A tryptophan in a loop of the target marks this binding site, which also takes in a short stretch of strand and a largely hydrophobic helical surface edged with charged residues. The target is a putative pre-16S rRNA nuclease from Clostridia, and the binder is a nanobody. All structures and effects described here come from a structural model, so they are plausible predictions that no experiment has checked.

Target sequence: MRILGLDIGEKRIGIALSDPLGWTAQSLKTLERRGIKSDLMEIIKIINEHNIEKIVVGLPKNMNGSLGPASEKVMRFCEKLKEKTDKEIVFEDERLTTMQAERILIDADMSRKKRKGVIDSVAATFILQSYLDRNRKI

Starting binder sequence: ELQLVESGGGLVQAGGSLTVSCAASGRVFSIYVMGWSRQAPGKERELVAVIDGDGRKKEADTVKGRFTISRDNAKNTLYLQMNSLKPEDTAMYYCAAALRGFYGFSYWGQGTQVTVSG

A model of the two together, with the target as the first chain:
């Protein structure tokens, strides 16, 4: 059973999947958004295809911890998703993920230009990885 | 770029023990999540153990209680201790590495063969 990570954006949804042992997140795909009905159908297909047990969704809170317009859009999407699946949906706070990603790439001796491109592409995997790190069972 | 080289494979009688090792290049070894995967002929690759830079680890249920993953960050070396070996454990064993939160296991060694007879 796997855990799915979602980065729900305006134009794209980033999708990540946990490894079979639940230690690492890996990128699965980036879904170009075509409308709520189509978007949900694609996510449900992935849930069934990979035997997903839980869905982790990034929540872009303001830095003071409050919810803003971006968070409200994500939550509305997830309310529609809950109508289509019985899998648990949990939210992961996105506020620190970019700083954590940059620190890791600096430690890996990656140039500033290359880090910027990589960080922009891995939001879903880092959201899921943050959840896995804090919630690892047994 | 991180490079991984496995060693220590060989022929072992059923019930026996073997340690395989993986030497990693570079000083940044400790930031990688490390893992062992195996692939028997005609089978899909199976992730059998993982260990993070802080030493937290998990072995797959198929090998739990028999295999132990460990790492020595000062020596840039990953280990897999395999005990109570069975013929079903016969496979090519691959060392793998992942930067946490990025692309999953993206660095792979060439593998070391473990053959369990009897």
């Amino acid at each position: 059973m796997r855990i799915l990570g979602l980065d729900i954006g305006e134009k794209r949804i980033g999708i990540a999947l946990s490894d079979p042992l639940g230690w690492t997140a890996q990128s699965l795909k980036t879904l170009e958004r075509r409308g709520i009905k189509s978007d949900l159908m694609e996510i449900i297909k992935i849930i069934n295809e990979h035997n997903i047990e839980k869905i982790v969704v990034g929540l872009p809170k303001n830095m003071n911890g409050s919810l803003g317009p971006a968070s409200e859009k994500v939550m509305r999407f997830c309310e529609k998703l809950k109508e289509k699946t019985d899998k648990e949906i949990v939210f992961e706070d996105e506020r620190l993920t970019t700083m954590q990603a940059e620190r890791i790439l600096i430690d890996a001796d990656m140039s500033r230009k290359k880090r910027k491109g990589v960080i922009d592409s891995v939001a879903a995997t880092f959201i899921l990885q943050s959840y896995l790190d804090r919630n690892r069972k047994i | 770029e991180l490079q991984l080289v496995e060693s220590g494979g060989g022929l072992v009688q059923a019930g026996g023990s073997l340690t395989v090792s993986c030497a990693a290049s570079g000083r940044v070894f400790s930031i990688y999540v490390m893992g062992w995967s195996r692939q028997a002929p005609g089978k899909e690759r199976e992730l059998v153990a993982v260990i993070d830079g802080d030493g937290r680890k998990k072995e797959a249920d198929t090998v739990k209680g028999r295999f132990t993953i460990s790492r020595d960050n000062a020596k840039n070396t990953l280990y897999l201790q395999m005990n109570s070996l069975k013929p079903e454990d016969t496979a090519m064993y691959y060392c793998a590495a992942a930067l946490r939160g990025f692309y999953g296991f993206s660095y792979w060694g060439q593998g070391t063969q473990v053959t369990v007879s009897g």

Each variant is compared with the parent sequence, meaning the best design up to that point. Substitutions always refer to the binder.

## F102I

What happens when the aromatic ring at CDR3 position 102 gives way to isoleucine?

F102I is predicted to be advantageous and is carried forward. The phenylalanine lies against target Ala101, Ile104, Leu105, Val118, Val122 and Phe126, of which isoleucine keeps Ala101, Leu105 and Val122. CDR3 also loses hydrogen bonds to target Ser121 and Thr125. These losses do not explain the gain, although a smaller hydrophobic side chain may sit more easily against the helices.

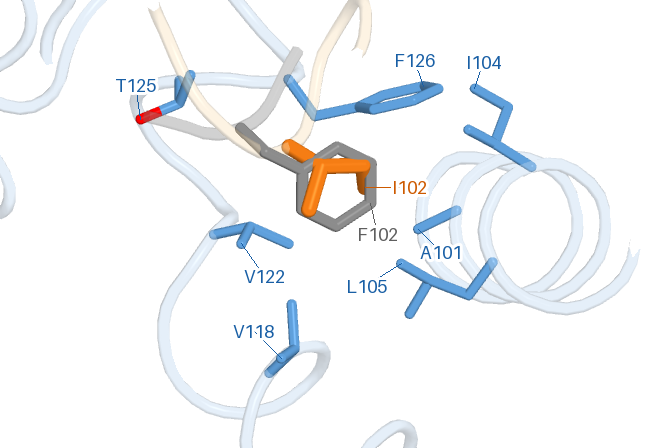
F102I near target Ala101, Leu105, Val122 and Phe126, with the old side chain gray, the new one orange and target residues blue. In every panel, a dashed line is a polar contact in that particular model; the text counts only contacts that most of the models share.

## V33I and L99W

How does the binder respond to larger hydrophobic residues in both CDR1 and CDR3?

With V33I and L99W, it is predicted to bind more tightly, and this becomes the parent sequence. Binder Ile33 keeps valine's contact with target Thr24 and adds Trp23, while binder Trp99 adds target Leu105 to Ile104 and Ala108. Elsewhere, binder Asp52 gains a salt bridge to target Arg136, and binder Ile31 leaves target Asp107 and Ala108. Extra buried hydrophobic surface may help, but neither substitution can be credited alone.

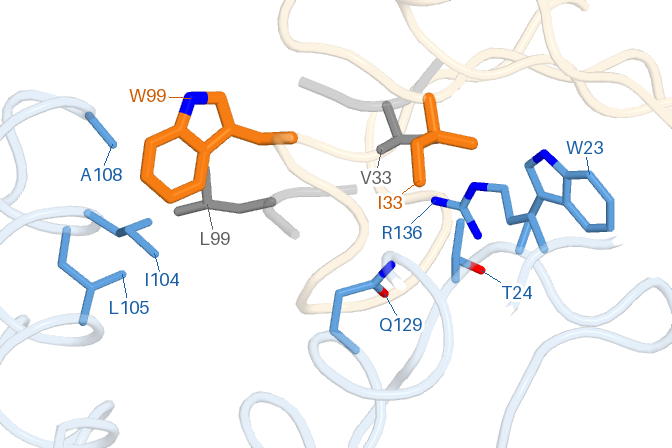
V33I and L99W with target Trp23, Thr24, Ile104, Leu105 and Ala108.

## K57S

Does it matter if Lys57 in CDR2 becomes a small, uncharged serine?

K57S is predicted to be tolerated, with essentially no change, and the parent sequence stays. Both side chains only graze target Trp23, which suggests that the lysine's length and charge contribute little here.

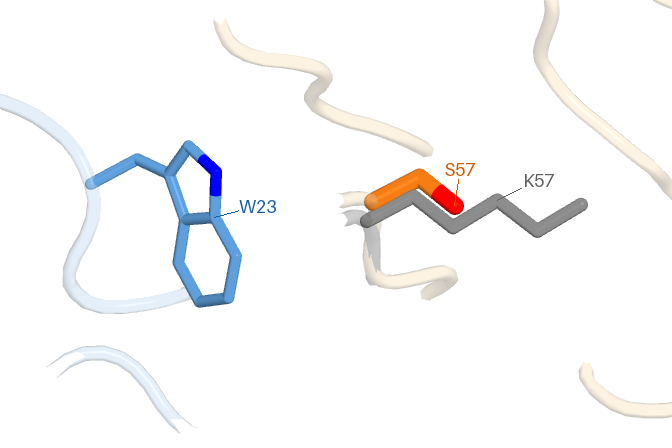
K57S beside target Trp23.

## D52M and G104Y

What follows from pairing D52M in CDR2 with G104Y in CDR3?

The pair is predicted to be severely damaging. In the parent sequence, binder Asp52 forms a salt bridge with target Arg136, and binder Gly104 makes a backbone hydrogen bond with target Ala25. The variant cannot be placed reliably on the target. Methionine lacks the charge, and tyrosine might obstruct the close approach of the backbones, so either could be responsible.

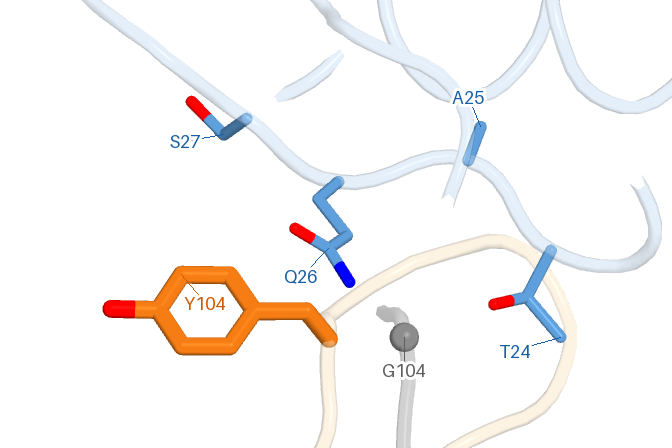
G104Y near target Thr24, Ala25, Gln26 and Ser27.

## K58G and I102V

How do shorter residues at CDR2 position 58 and CDR3 position 102 fare?

The variant with K58G and I102V is predicted to bind more weakly. Glycine gives up most of the lysine's contact with target Leu21 and Trp23. Binder Ile102 rests against target Phe126 and Gln129 in this parent sequence, and valine keeps both while adding a backbone hydrogen bond to target Thr125. The contacts point toward position 58, though the two effects are not separated.

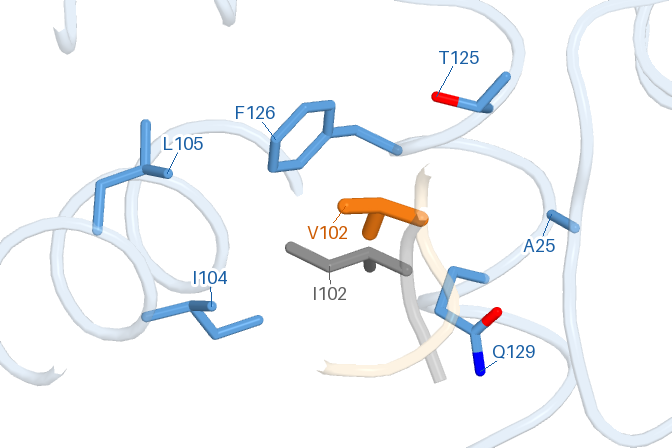
I102V with target Thr125, Phe126 and Gln129.

## I102A

What does trimming binder Ile102 to alanine do by itself?

I102A is predicted to be damaging. Alanine still meets target Phe126 but no longer reaches Gln129. Since isoleucine also outperforms phenylalanine, this position appears to prefer a hydrophobic side chain of intermediate size.

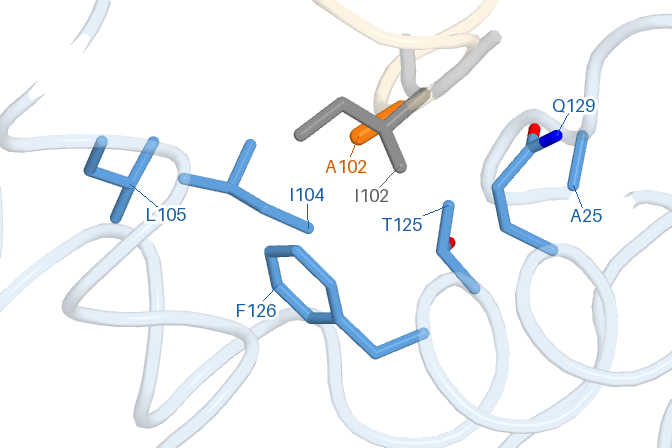
I102A with target Phe126 and Gln129.

## G101A

What is the effect of adding a methyl group to Gly101 in CDR3?

Much weaker binding is predicted for G101A. The glycine's backbone is hydrogen bonded to that of target Ala25, whereas the alanine variant has no dependable bound arrangement. There may be no room for a side chain, or the loop may need a backbone conformation that only glycine adopts easily.

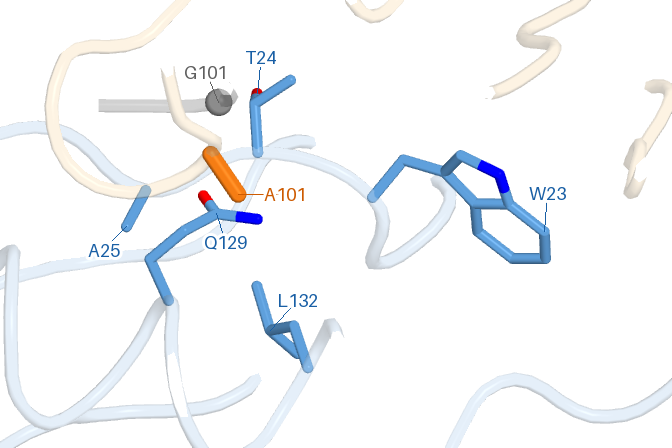
G101A laid onto the parent's pose, near target Trp23, Thr24, Ala25 and Gln129.

## W99T and F105Y

How does CDR3 respond when W99T and F105Y each bring in a hydroxyl group?

Together they are predicted to be strongly damaging. Tryptophan covers target Ile104, Leu105 and Ala108, but threonine merely brushes Ile104. Binder Tyr105 retains the phenylalanine's contact with target Thr24. Uncovering the hydrophobic helix is a plausible cause, although a cost from the tyrosine cannot be excluded.

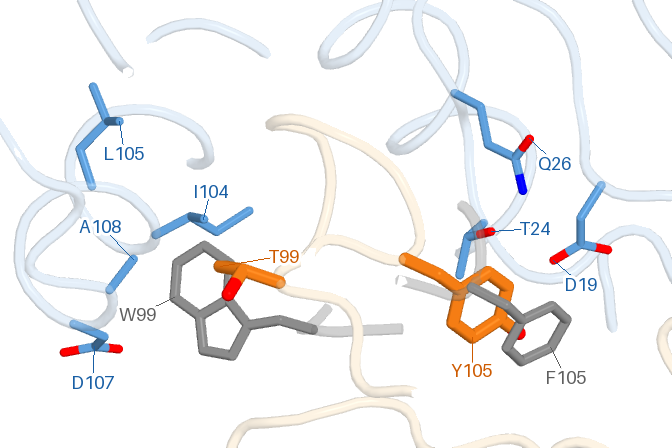
W99T and F105Y with target Thr24, Ile104, Leu105 and Ala108.

## K58L

What happens if leucine takes the place of Lys58 in CDR2?

K58L is predicted to bind far more weakly. The lysine lies along target Leu21 and Trp23, and with leucine the model finds no trustworthy complex. Hydrophobicity alone seems insufficient: lysine's long, flexible chain and positive charge may suit the tryptophan ring better than a branched side chain does.

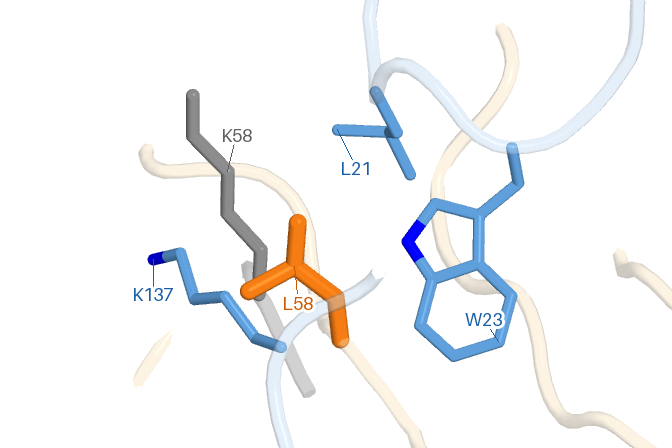
K58L near target Leu21, Trp23 and Lys137.

## W99Q and G104A

What comes of combining W99Q and G104A within CDR3?

This combination is predicted to be highly damaging. Binder Trp99 had covered target Ile104, Leu105 and Ala108, and binder Gly104 had bonded to the backbone of target Ala25. The variant's placement is too uncertain to assign new contacts. Polar glutamine may match the helix poorly, and alanine may crowd the strand.

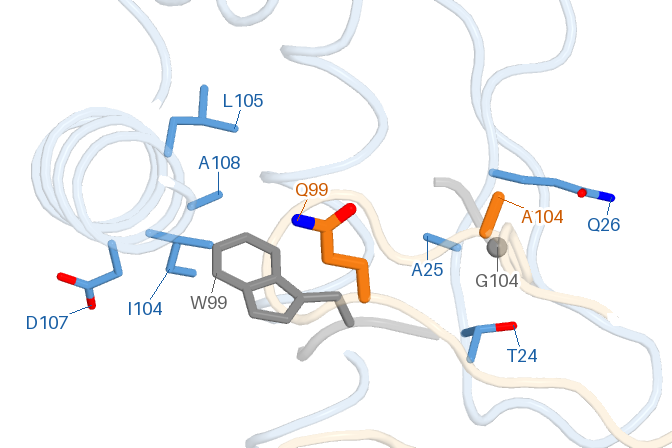
W99Q and G104A with target Ala25, Ile104, Leu105 and Ala108.

## K57D and G101L

How does a charge reversal in CDR2 fare alongside leucine at CDR3 position 101?

A large loss of affinity is predicted for K57D with G101L. No reliable complex emerges. Binder Lys57 has only a marginal contact with target Trp23, while binder Gly101 bonds to the backbone of target Ala25. The G101A result suggests that leucine could suffice to cause the loss, but the aspartate's share is unknown.

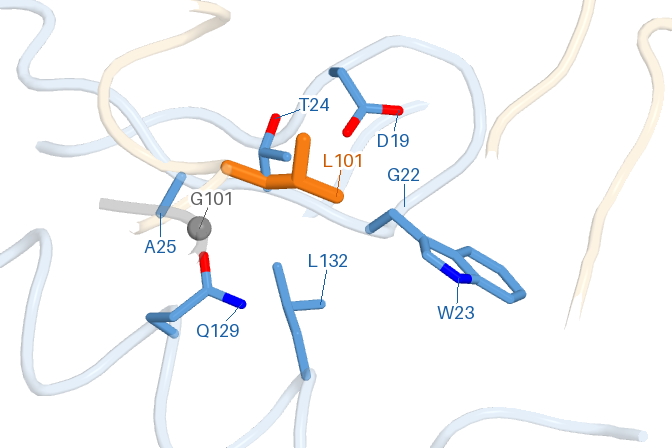
G101L laid onto the parent's pose, near target Trp23, Ala25, Gln129 and Leu132.

## V28T and W99L

What results from threonine at CDR1 position 28 together with a return to leucine at CDR3 position 99?

V28T with W99L is predicted to be advantageous, and both enter the parent sequence. Valine has no steady partner, whereas threonine rests against target Asp107 and hydrogen bonds to its backbone. Binder Leu99 keeps target Ile104 and Ala108 but loses Leu105. Binder Ile31 regains target Asp107 and Ala108, while binder Gly101 loses its bond to target Ala25. The new hydroxyl and the smaller leucine may together let CDR1 settle against the end of the helix.

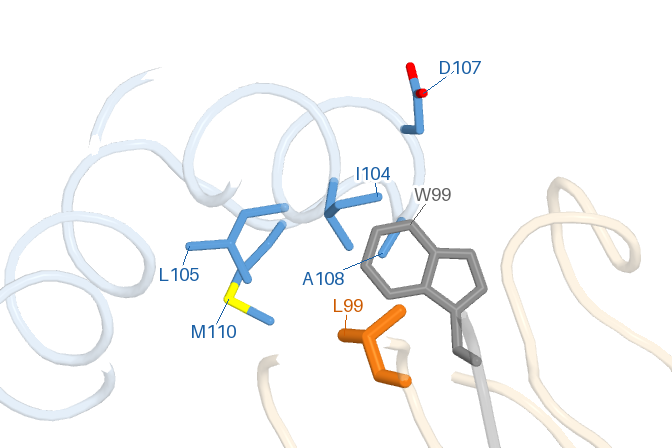
W99L with target Ile104, Leu105, Asp107 and Ala108.

## R56W and K58Y

What happens when two basic residues in CDR2 become aromatic?

R56W and K58Y are jointly predicted to be severely damaging. Binder Arg56 makes a backbone hydrogen bond to target Trp23, bonds to the backbone of target Asp133 and lies against target Arg136. Binder Lys58 also contacts the tryptophan. The variant has no convincing placement, so any relief of repulsion between the arginines is apparently outweighed, perhaps by the bulk of the rings.

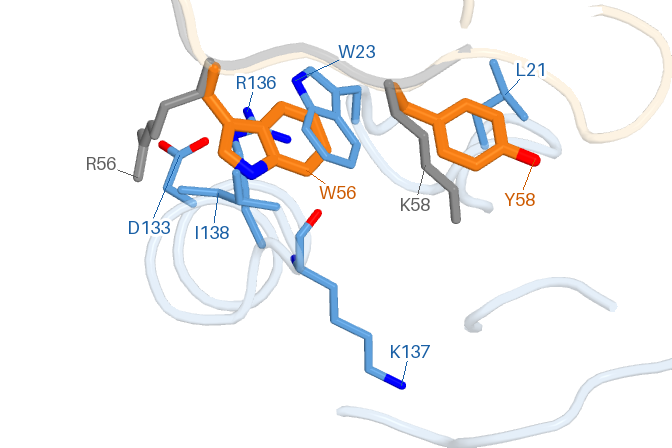
R56W and K58Y laid onto the parent's pose, near target Trp23, Asp133 and Arg136.

## T28F and Y103M

How does the binder fare with T28F in CDR1 and Y103M in CDR3?

It is predicted to bind much more weakly. Its position on the target becomes uncertain. Phenylalanine lacks the hydroxyl with which threonine can bond to target Asp107, while binder Tyr103 only skims target Ala25, Met110 and Val118. The lost bond is one possible cause, but the tyrosine could also help shape its own loop.

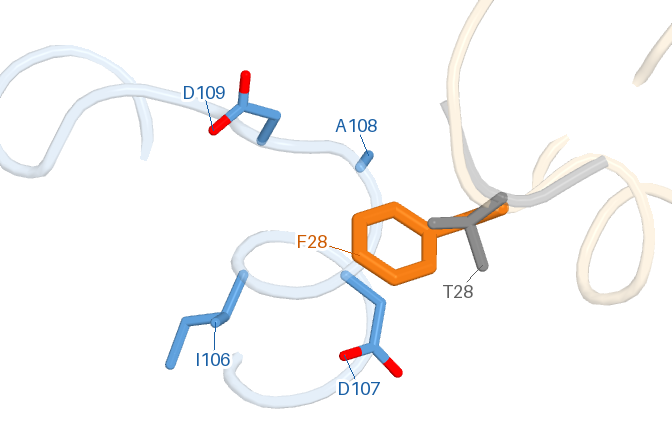
T28F laid onto the parent's pose, near target Ile106, Asp107, Ala108 and Asp109.

## K57V and R100N

What does removing positive charge from both CDR2 and CDR3 do?

K57V with R100N is predicted to be strongly damaging. Binder Arg100 touches target Gln129 and forms a salt bridge with Asp133. Asparagine contacts target Ile104 and Gln129 but loses the bridge, and hydrogen bonds from binder Thr28 and Arg56 also disappear. Position 57 stays peripheral, so the lost bridge is the more visible explanation, though valine may act indirectly.

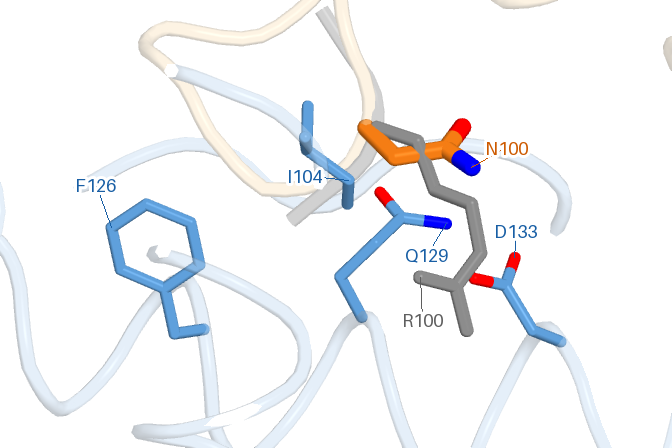
R100N with target Ile104, Phe126, Gln129 and Asp133.

## G101S

How does a small polar side chain do at CDR3 position 101?

G101S is predicted to weaken binding greatly. In this parent sequence, glycine makes only glancing contact with target Val122, Thr125, Phe126 and Gln129, yet serine leaves no credible complex. With the bond to target Ala25 already absent, the need for glycine probably reflects tight space or loop geometry.

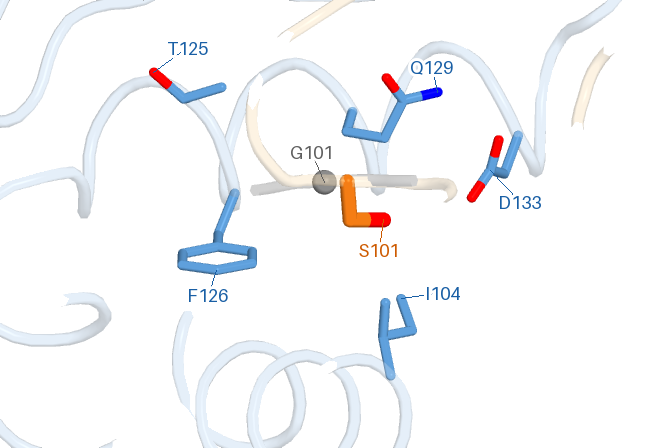
G101S near target Thr125, Phe126 and Gln129.

## R27A and R100G

What happens when arginines in CDR1 and CDR3 shrink to alanine and glycine?

R27A with R100G is predicted to be damaging. Binder position 27 loses its salt bridge to target Asp109, and position 100 loses its bridge to target Asp133. Binder Thr28 also gives up its hydrogen bond. Charge pairing probably matters, but the contacts do not explain why this variant suffers less than K57V with R100N.

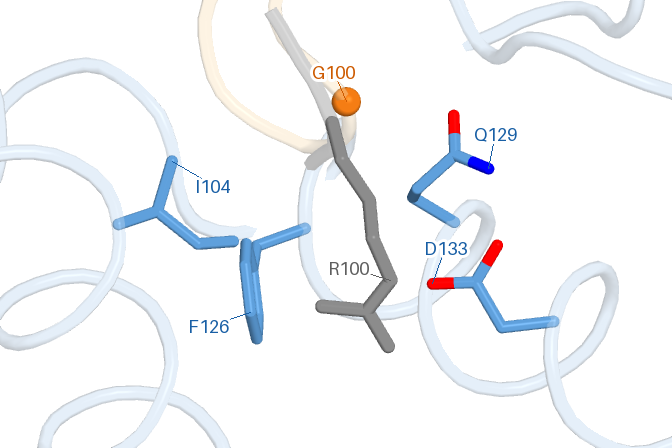
R100G with target Ile104, Phe126, Gln129 and Asp133.

## E59Y

What is the effect of exchanging Glu59 in CDR2 for tyrosine?

E59Y is predicted to be highly damaging. Glutamate has no stable contact with the target, and tyrosine just grazes target Leu21. Binder Lys58 and Arg100 even gain contact with target Leu21 and Asp133, respectively. The interface contacts do not account for this result.

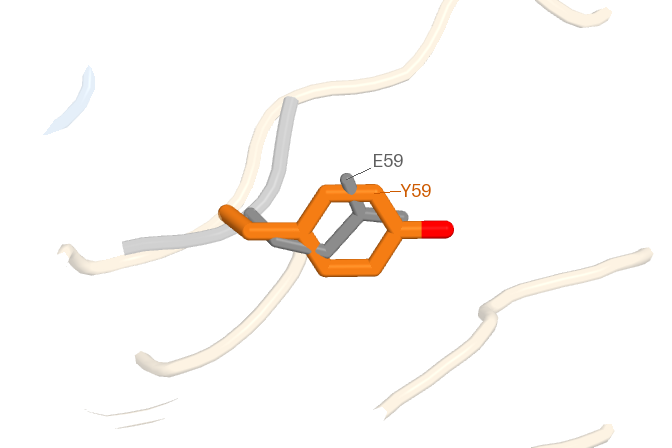
E59Y, with no target residue close enough to be drawn.

## What this target wants

The best design overall carries V28T, V33I and F102I, and is predicted to bind far more tightly than the starting design.

Final binder sequence: ELQLVESGGGLVQAGGSLTVSCAASGRTFSIYIMGWSRQAPGKERELVAVIDGDGRKKEADTVKGRFTISRDNAKNTLYLQMNSLKPEDTAMYYCAAALRGIYGFSYWGQGTQVTVSG

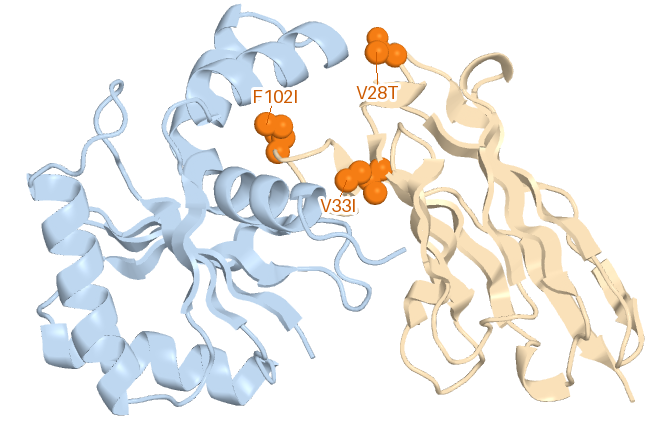
The final complex, with the target pale blue, the binder pale orange and side chains that differ from the start as orange spheres.

Against the target's helices, the predictions favor hydrophobic binder residues: a medium-sized isoleucine at 102, leucine or tryptophan at 99, and the retained Ile31. Around target Trp23, the favored design uses binder Ile33 and Val50 with the long chains of Arg56 and Lys58, while binder Leu47 and Phe105 cover neighboring parts of that loop.

At the edges, the predictions favor polar partners: binder Thr28 for the backbone of target Asp107, and binder Arg27, Asp52 and Arg100 for target Asp109, Arg136 and Asp133, respectively. Support for these comes from paired substitutions, so their individual worth is uncertain.

The clearest changes to avoid in the binder are a side chain at Gly101, leucine at 58, tyrosine at 59 and alanine at 102. Variants with a polar residue at 99 or a replacement for Gly104 also fare badly, though only combinations test these. Position 57, by contrast, is predicted to accept serine at little cost.